The site on this MoaD family protein from a Desulfobacteraceae bacterium posed a mixed chemical problem: a binder had to cover aromatic and aliphatic side chains on the strands while accommodating the lysine, arginines and histidines beside them. All structures and binding outcomes described here were computed, not measured.

Target sequence: MKIRVKGYLTVRKAMNGQASLEIEAEELTVTELLEMLCNRYGEDLRCMIFDPETQGQSQDIKILVNGRHFRHLPEGLDSRLKDGDEVSIFPLMAGG

Starting nanobody: EVQLVESGGGLVQPGGSLRLSCAASGFTFDDFGNAWFRQAPGKEREGVSGISGSGSSTYYADSVKGRFTISSDNAKNTVYLQMNSLRPEDTAVYYCARELETNIDDLDEDDALYWGKGTLVTVSS

Here is the predicted structure of the unmutated complex.
Amino acid sequence: MKIRVKGYLTVRKAMNGQASLEIEAEELTVTELLEMLCNRYGEDLRCMIFDPETQGQSQDIKILVNGRHFRHLPEGLDSRLKDGDEVSIFPLMAGG
Amino acid sequence: EVQLVESGGGLVQPGGSLRLSCAASGFTFDDFGNAWFRQAPGKEREGVSGISGSGSSTYYADSVKGRFTISSDNAKNTVYLQMNSLRPEDTAVYYCARELETNIDDLDEDDALYWGKGTLVTVSS
Repeated sequence: MKIRVKGYLTVRKAMNGQASLEIEAEELTVTELLEMLCNRYGEDLRCMIFDPETQGQSQDIKILVNGRHFRHLPEGLDSRLKDGDEVSIFPLMAGG
Repeated sequence: EVQLVESGGGLVQPGGSLRLSCAASGFTFDDFGNAWFRQAPGKEREGVSGISGSGSSTYYADSVKGRFTISSDNAKNTVYLQMNSLRPEDTAVYYCARELETNIDDLDEDDALYWGKGTLVTVSS
């Protein structure tokens, strides 16, 4: 299974400027993909994606799967990704 | 910092016209489209129109099709909504939003990435 990941703006910077990344895995949820990215790129990315106090997805980013917010998926962040899926990660502005 | 600033709202008589502008800053138009949403008093915010980053694809809600025209000036990072034949039911706060260009044909506010503050359009006698 191959998943394409795109980071934008400050997320892209935290991914060493890499605009697009391909992840190969057998089975992967959205959350597990996010953990893999944080392990690869380190604490700068982890602090953007996860709230350090709750360990839940940070309110400072938005995650889209195939162009749609992950709430459109049957199990949200716990949903399994499929071959060819694209996950995009954007920093948000507070108060927007 | 990503910012969207709407302008051009105001009071207009039924049958009149207004042109809304949305100036964007803080990122390029690559991979992004623009959308207009509106929220009338007591109603949910709804998608009005969308345009791809290149300007090559446009979409309109059925309620505005034929009356509203979306366009872009990428040199100025600005998107416009020309609103003609305005009706009282078009009265709303109009919001500019940034979305991935793949979403402009099925606008959903949850998919929007960045929002402006909105500009009020009032259509009344």

Numbering is sequential along each chain, with no antibody scheme. Every substitution was made in the binder and judged against the reference, meaning the best design so far.

Tyr114Phe, placed in the starting design, left predicted binding about where it was. This CDR3 tyrosine had hydrogen-bonded to the backbone of target Pro91, whereas phenylalanine lay against target Leu9 and Met93. The nonpolar contact may have offset the lost bond, and the reference stayed unchanged.

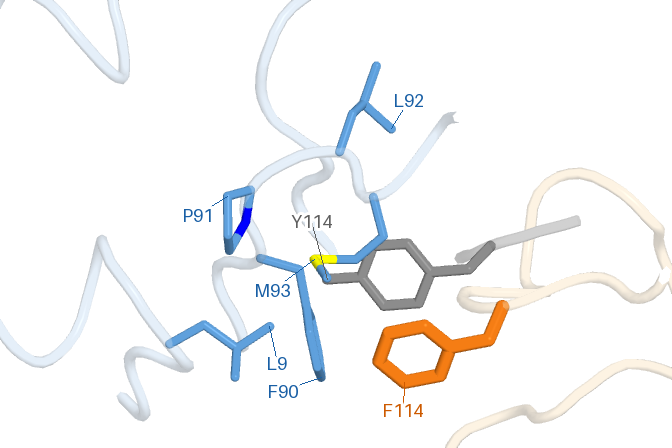
Tyr114Phe near target Leu9, Pro91 and Met93, with the old side chain gray, the new one orange and target residues blue. Each close-up shows one of several predicted models, with close polar atoms joined by dashes; the discussion ignores those that don't recur across predictions.

Glu101Arg in CDR3 sent predicted binding up. Glutamate had made no lasting contact, while arginine rested against target loop residues Gly67 and Arg68, and binder Asn103 stopped touching Arg68. The added packing apparently outweighed having two positive charges close together. Arg101 was carried forward.

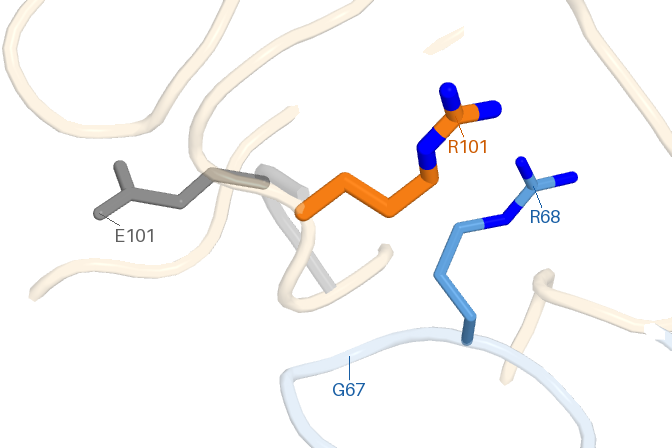
Glu101Arg beside target Gly67 and Arg68, with the old binder laid onto the new pose.

Introducing Tyr114Ile gave a large improvement in modelled binding. In the updated reference, tyrosine touched target Leu9 and Phe90; isoleucine touched only Phe90. The contacts alone did not explain the gain, though a compact, branched side chain may have fitted better beside that ring. Ile114 was kept.

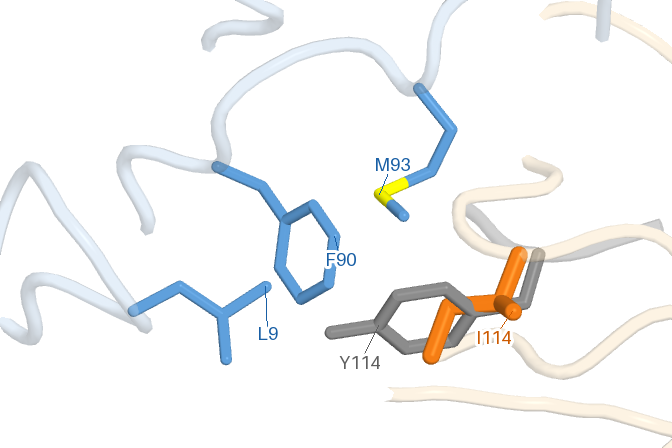
Tyr114Ile with target Leu9, Phe90 and Met93.

Asp111Ser in CDR3 was predicted to be a strongly affinity-reducing change. Serine preserved the hydrogen bond to the backbone of target His69 but gave up the salt bridge and packing with target Arg68. A new contact between binder Ile114 and target Met93 evidently could not make up for that.

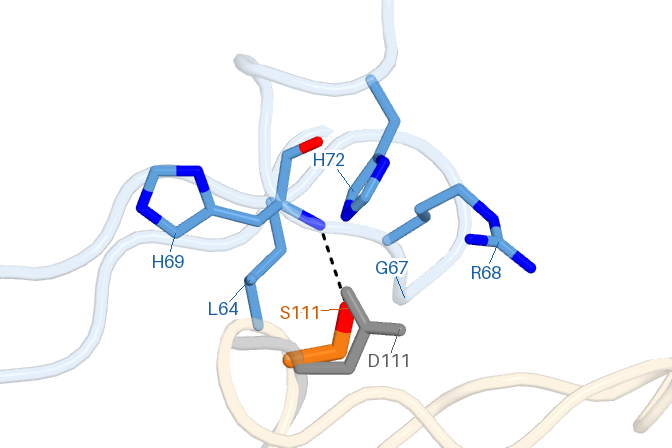
Asp111Ser with target Arg68, His69 and His72.

Under Ala112Phe, also in CDR3, the modelled interaction was disfavoured. Both residues hydrogen-bonded to target Lys62 through their backbone, so the ring added no contact. Elsewhere, binder Asp31 lost its salt bridge to target Lys6, which may have contributed.

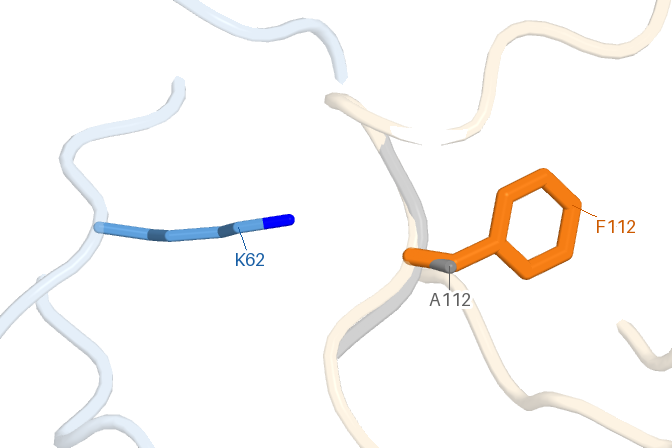
Ala112Phe beside target Lys62.

The computed effect of Asp111Glu was unfavourable for binding. Glutamate retained aspartate's interactions with target Arg68 and His69 and added packing against His69. However, binder Asp108 and Asp110 lost their packing against target His72 and His69, respectively, suggesting that the extra methylene disturbed the surrounding loop.

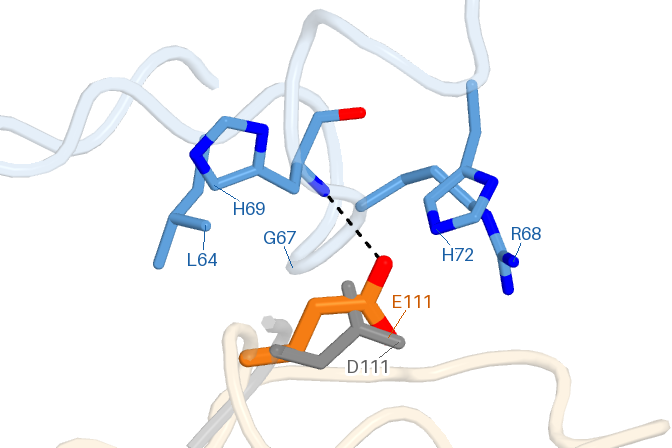
Asp111Glu with target Arg68, His69 and His72.

Asp31Tyr, Leu100Gly and Arg101Asn, placed together in the reference, shifted predicted binding sharply downward. No reliable binding arrangement emerged. Previously, Asp31 in CDR1 had paired with target Lys6, Leu100 in CDR3 had touched target Tyr8, and Arg101 had lain along target Gly67 and Arg68. The damage could not be assigned to any one substitution.

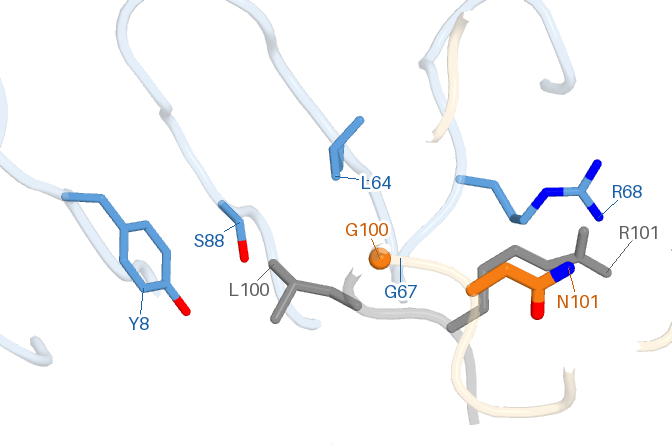
Arg101Asn and Leu100Gly with target Tyr8, Leu64, Gly67 and Arg68.

Ala112Tyr took predicted binding far below the reference. The backbone hydrogen bond to target Lys62 persisted, and the phenol found no partner on the target. The contacts left this large loss unexplained.

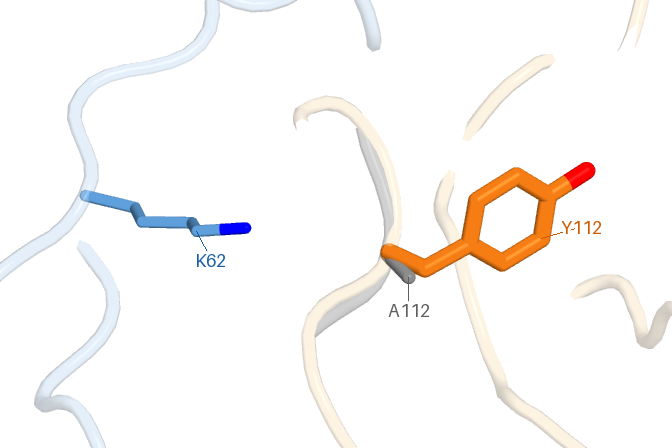
Ala112Tyr beside target Lys62.

Introducing Leu100Phe brought a steep decline in expected binding. Phenylalanine still touched target Tyr8, but binder Phe32 in CDR1 lost contact with target Phe90. The larger, flatter side chain may have disrupted how its neighbours settled on the strands.

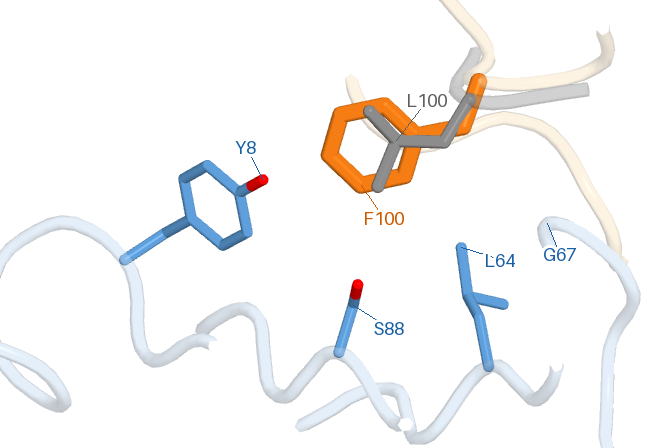
Leu100Phe with target Tyr8, Leu64 and Ser88.

The combination of Phe32Pro, Leu100Phe and Asp108Asn was computed to be strongly affinity-reducing. In the reference, Phe32 covered target Tyr8 and Phe90, Leu100 met Tyr8, and Asp108 hydrogen-bonded to target His72. The variant could not be placed with confidence. Leu100Phe had already hurt alone, so the cost of the other two remained unknown.

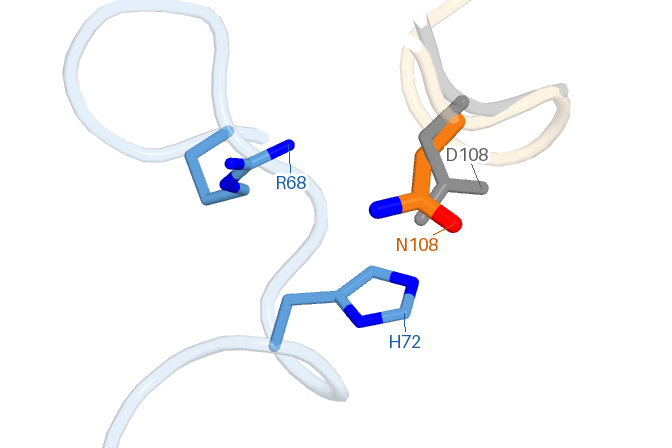
Asp108Asn with target Arg68 and His72.

With Arg101Lys, Ala112Val and Ile114Leu, the predicted interaction was heavily disfavoured. Lysine stayed against target Arg68 but lost Gly67, valine kept the backbone bond to target Lys62, and leucine reached target Met93 as well as Phe90. Binder Phe29 also gained contact with target Tyr8 and Leu9. Conservative substitutions and extra contacts thus gave no assurance of a better design, and no single cause was isolated.

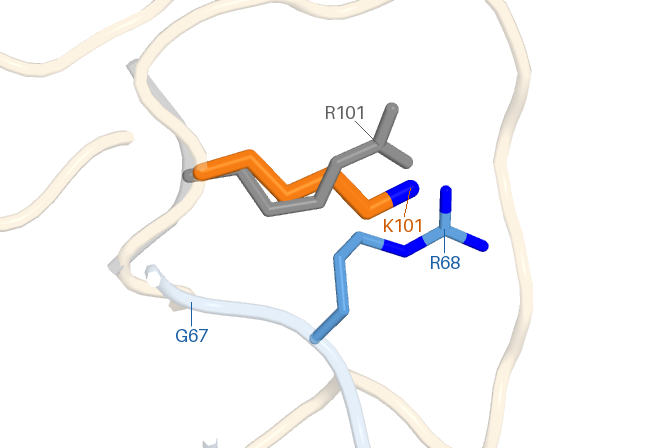
Arg101Lys beside target Gly67 and Arg68.

The modelled effect of Arg101Glu was very unfavourable for binding. Restoring the original glutamate removed the like-charge pairing with target Arg68, yet left no dependable pose. Arginine's packing against that loop seemed to matter more than simple charge matching.

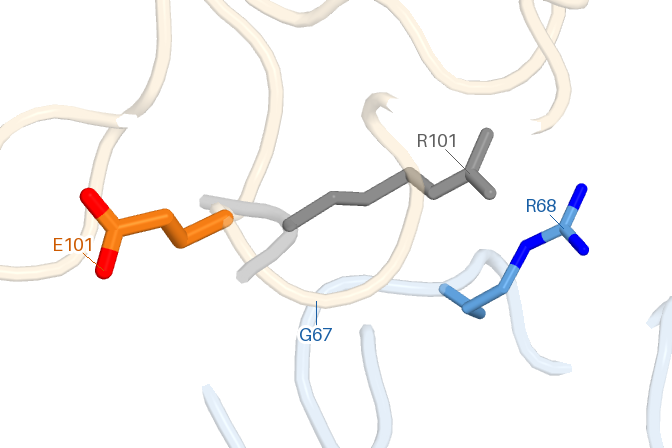
Arg101Glu near target Gly67 and Arg68, with the variant laid onto the earlier design's pose.

Arg101Asp, placed in the reference, shifted predicted binding strongly for the worse. The short acid made no stable contact where arginine had met target Gly67 and Arg68. Binder Leu100 also traded target Tyr8 for Leu64, and binder Asp110 came away from target His69. Again, an opposite charge did not appear to replace the packing.

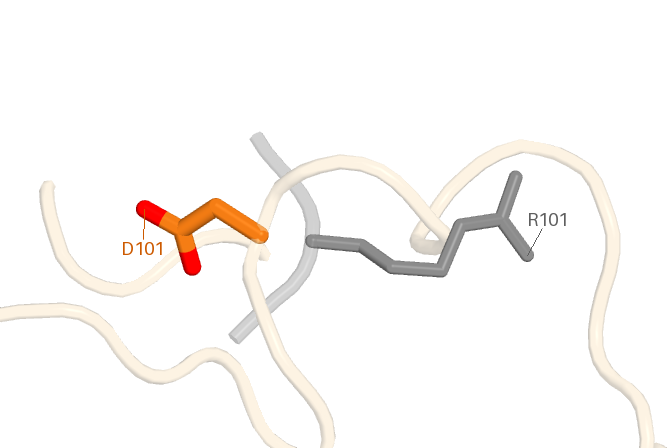
Arg101Asp, with the old binder laid onto the new pose and no target residue close enough to draw.

Asp106Asn, Asp110Lys and Leu113Arg in CDR3 sent computed binding far down. No convincing complex was obtained. The aspartates had formed salt bridges with target Arg68 and Arg71, respectively, and Leu113 had sat against target Lys62, Leu64 and Phe90. Making the loop much more positive beside a basic surface was a plausible cause, though the individual effects were not separated.

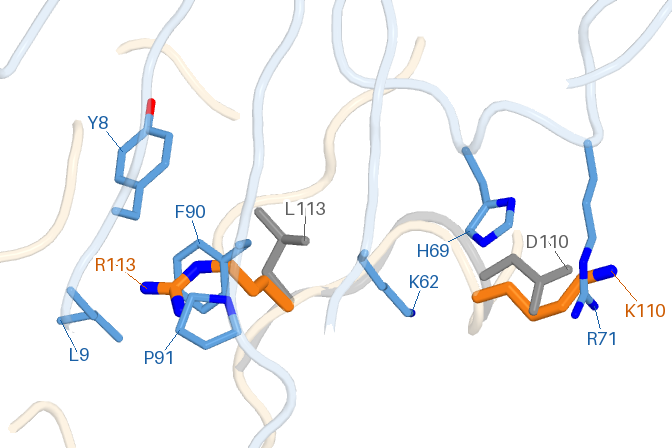
Leu113Arg and Asp110Lys near target Lys62, Arg71 and Phe90, with the variant laid onto the earlier design's pose.

Introducing Phe32Trp, Asp110Ile and Ala112Phe gave an improvement in predicted binding. Tryptophan covered target Tyr8 and Phe90 as before, but with a larger ring system. Isoleucine exchanged the salt bridge to target Arg71 for packing against it, while keeping the contact with target His69 and the backbone bond to target Lys62. Phe112 likewise kept its backbone bond to Lys62. Binder Asp111 gained a hydrogen bond to target His72, and binder Asp31 lost its pairing with target Lys6.

Since Ala112Phe had been harmful alone, the benefit presumably came from one or both of the others, or from the combination. All three entered the reference.

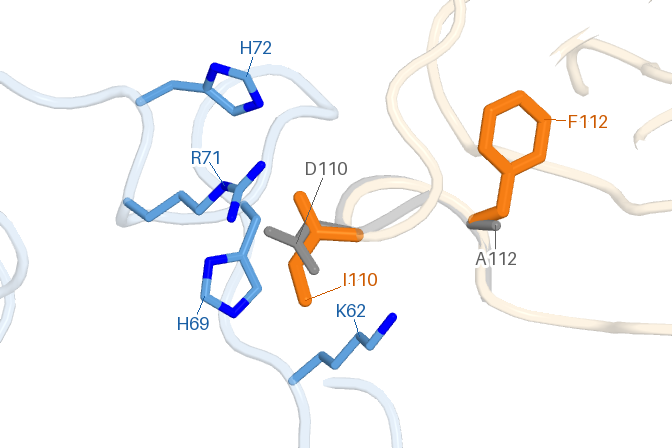
Asp110Ile and Ala112Phe with target Lys62, His69, Arg71 and His72.

Under Leu113Arg alone, the computed interaction was strongly disfavoured. Leucine had nestled against target Lys62, Leu64 and Phe90, and the variant had no trustworthy pose. A long cation was probably ill suited to a largely nonpolar patch bordered by lysine.

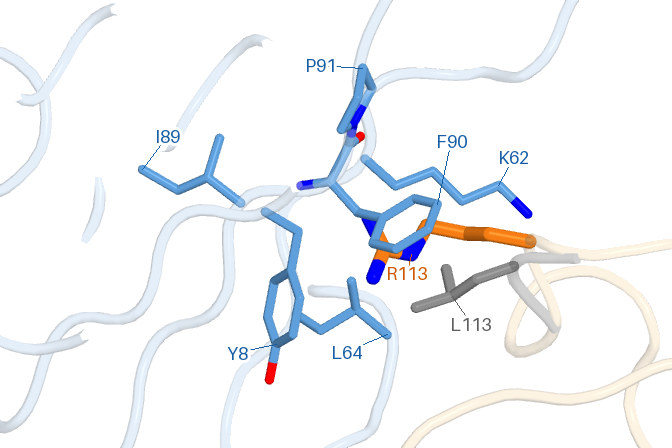
Leu113Arg near target Lys62, Leu64 and Phe90, with the variant laid onto the earlier design's pose.

The predicted effect of Leu100Phe in the new reference was very unfavourable. Phenylalanine kept leucine's contacts with target Tyr8 and Leu64 and added Ser88 and Phe90, but binder Trp32 lost Tyr8. In both backgrounds, then, this ring cost binder position 32 an aromatic contact, which suggested competition for space.

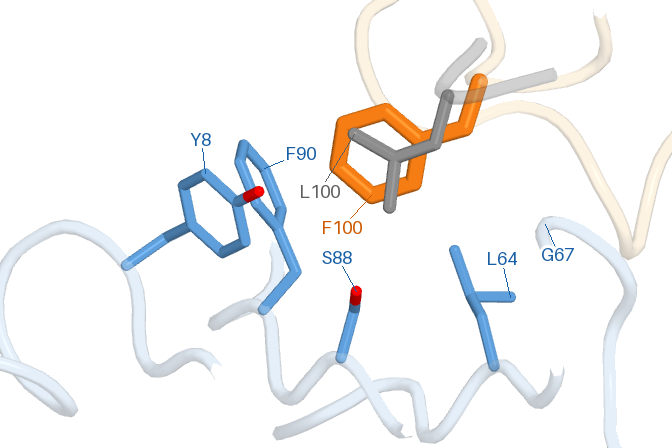
Leu100Phe with target Tyr8, Leu64, Ser88 and Phe90.

Ile114Glu, placed in the reference, shifted expected binding steeply downward. Glutamate still touched target Met93 but no longer Phe90. Binder Leu100 also lost target Tyr8, and binder Asp108 lost its hydrogen bond to target His72. A carboxylate is costly to strip of water against a hydrophobic surface, and it may have unsettled the wider loop.

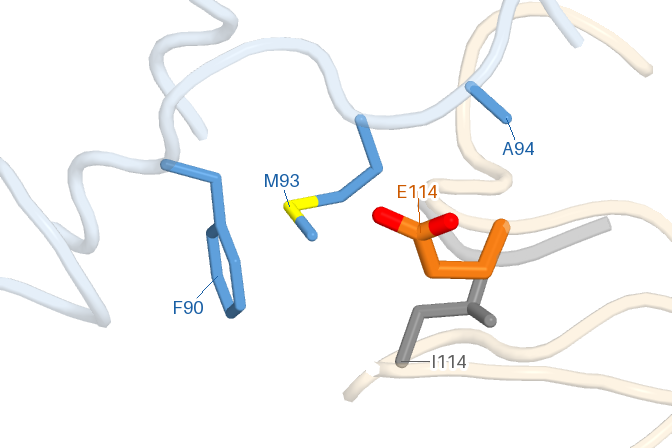
Ile114Glu with target Phe90, Met93 and Ala94.

Leu100Tyr, Asp108Pro and Ile110Lys together put modelled binding far below the reference. The variant had no credible placement on the target. It set a ring where leucine had met target Tyr8 and Leu64, removed an acid that engaged target Arg71 and His72, and put a positive charge where isoleucine had touched target His69 and Arg71. Any of these could have contributed.

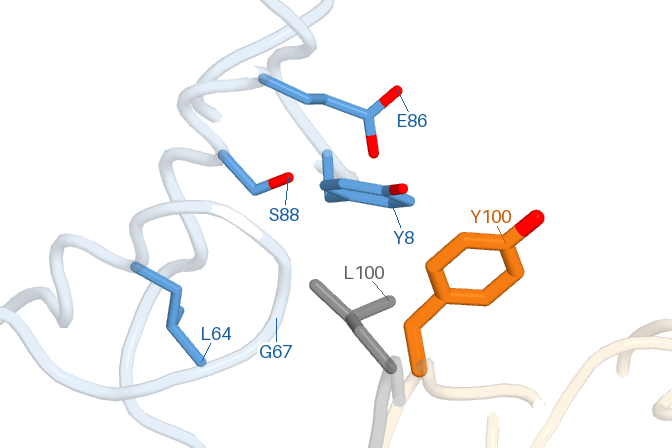
Leu100Tyr near target Tyr8, Leu64 and Ser88, with the variant laid onto the earlier design's pose.

The best design overall carried Phe32Trp, Glu101Arg, Asp110Ile, Ala112Phe and Tyr114Ile. It was predicted to bind far better than the start, with a confidently modelled interface.

Final sequence: EVQLVESGGGLVQPGGSLRLSCAASGFTFDDWGNAWFRQAPGKEREGVSGISGSGSSTYYADSVKGRFTISSDNAKNTVYLQMNSLRPEDTAVYYCARELRTNIDDLDEIDFLIWGKGTLVTVSS

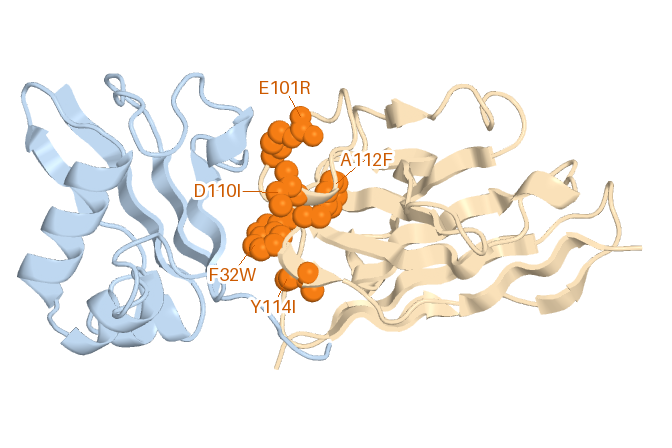
The final complex, with the target pale blue, the binder pale orange and side chains that differ from the start as orange spheres.

Over the target's Tyr8, Leu64, Phe90 and Met93, the predictions favoured closely fitted hydrophobic binder residues: an aromatic at 32, leucines at 100 and 113, and isoleucine at 114. Facing target Arg68, Arg71 and His72, the best design kept aspartates at 106, 108 and 111. Only Asp111 was tested alone, and both its charge and its length appeared to matter. Arginine was preferred at binder position 101 despite the nearby positive charge. Positions 110 and 112 held target Lys62 through their backbones, with Ile110 and Phe112 favoured only as a set with Trp32.

The predictions argued against phenylalanine at 100, acids at 101, arginine at 113, glutamate at 114 and an aromatic introduced alone at 112. They also disfavoured larger side chains that gained contacts at the expense of their neighbours' packing.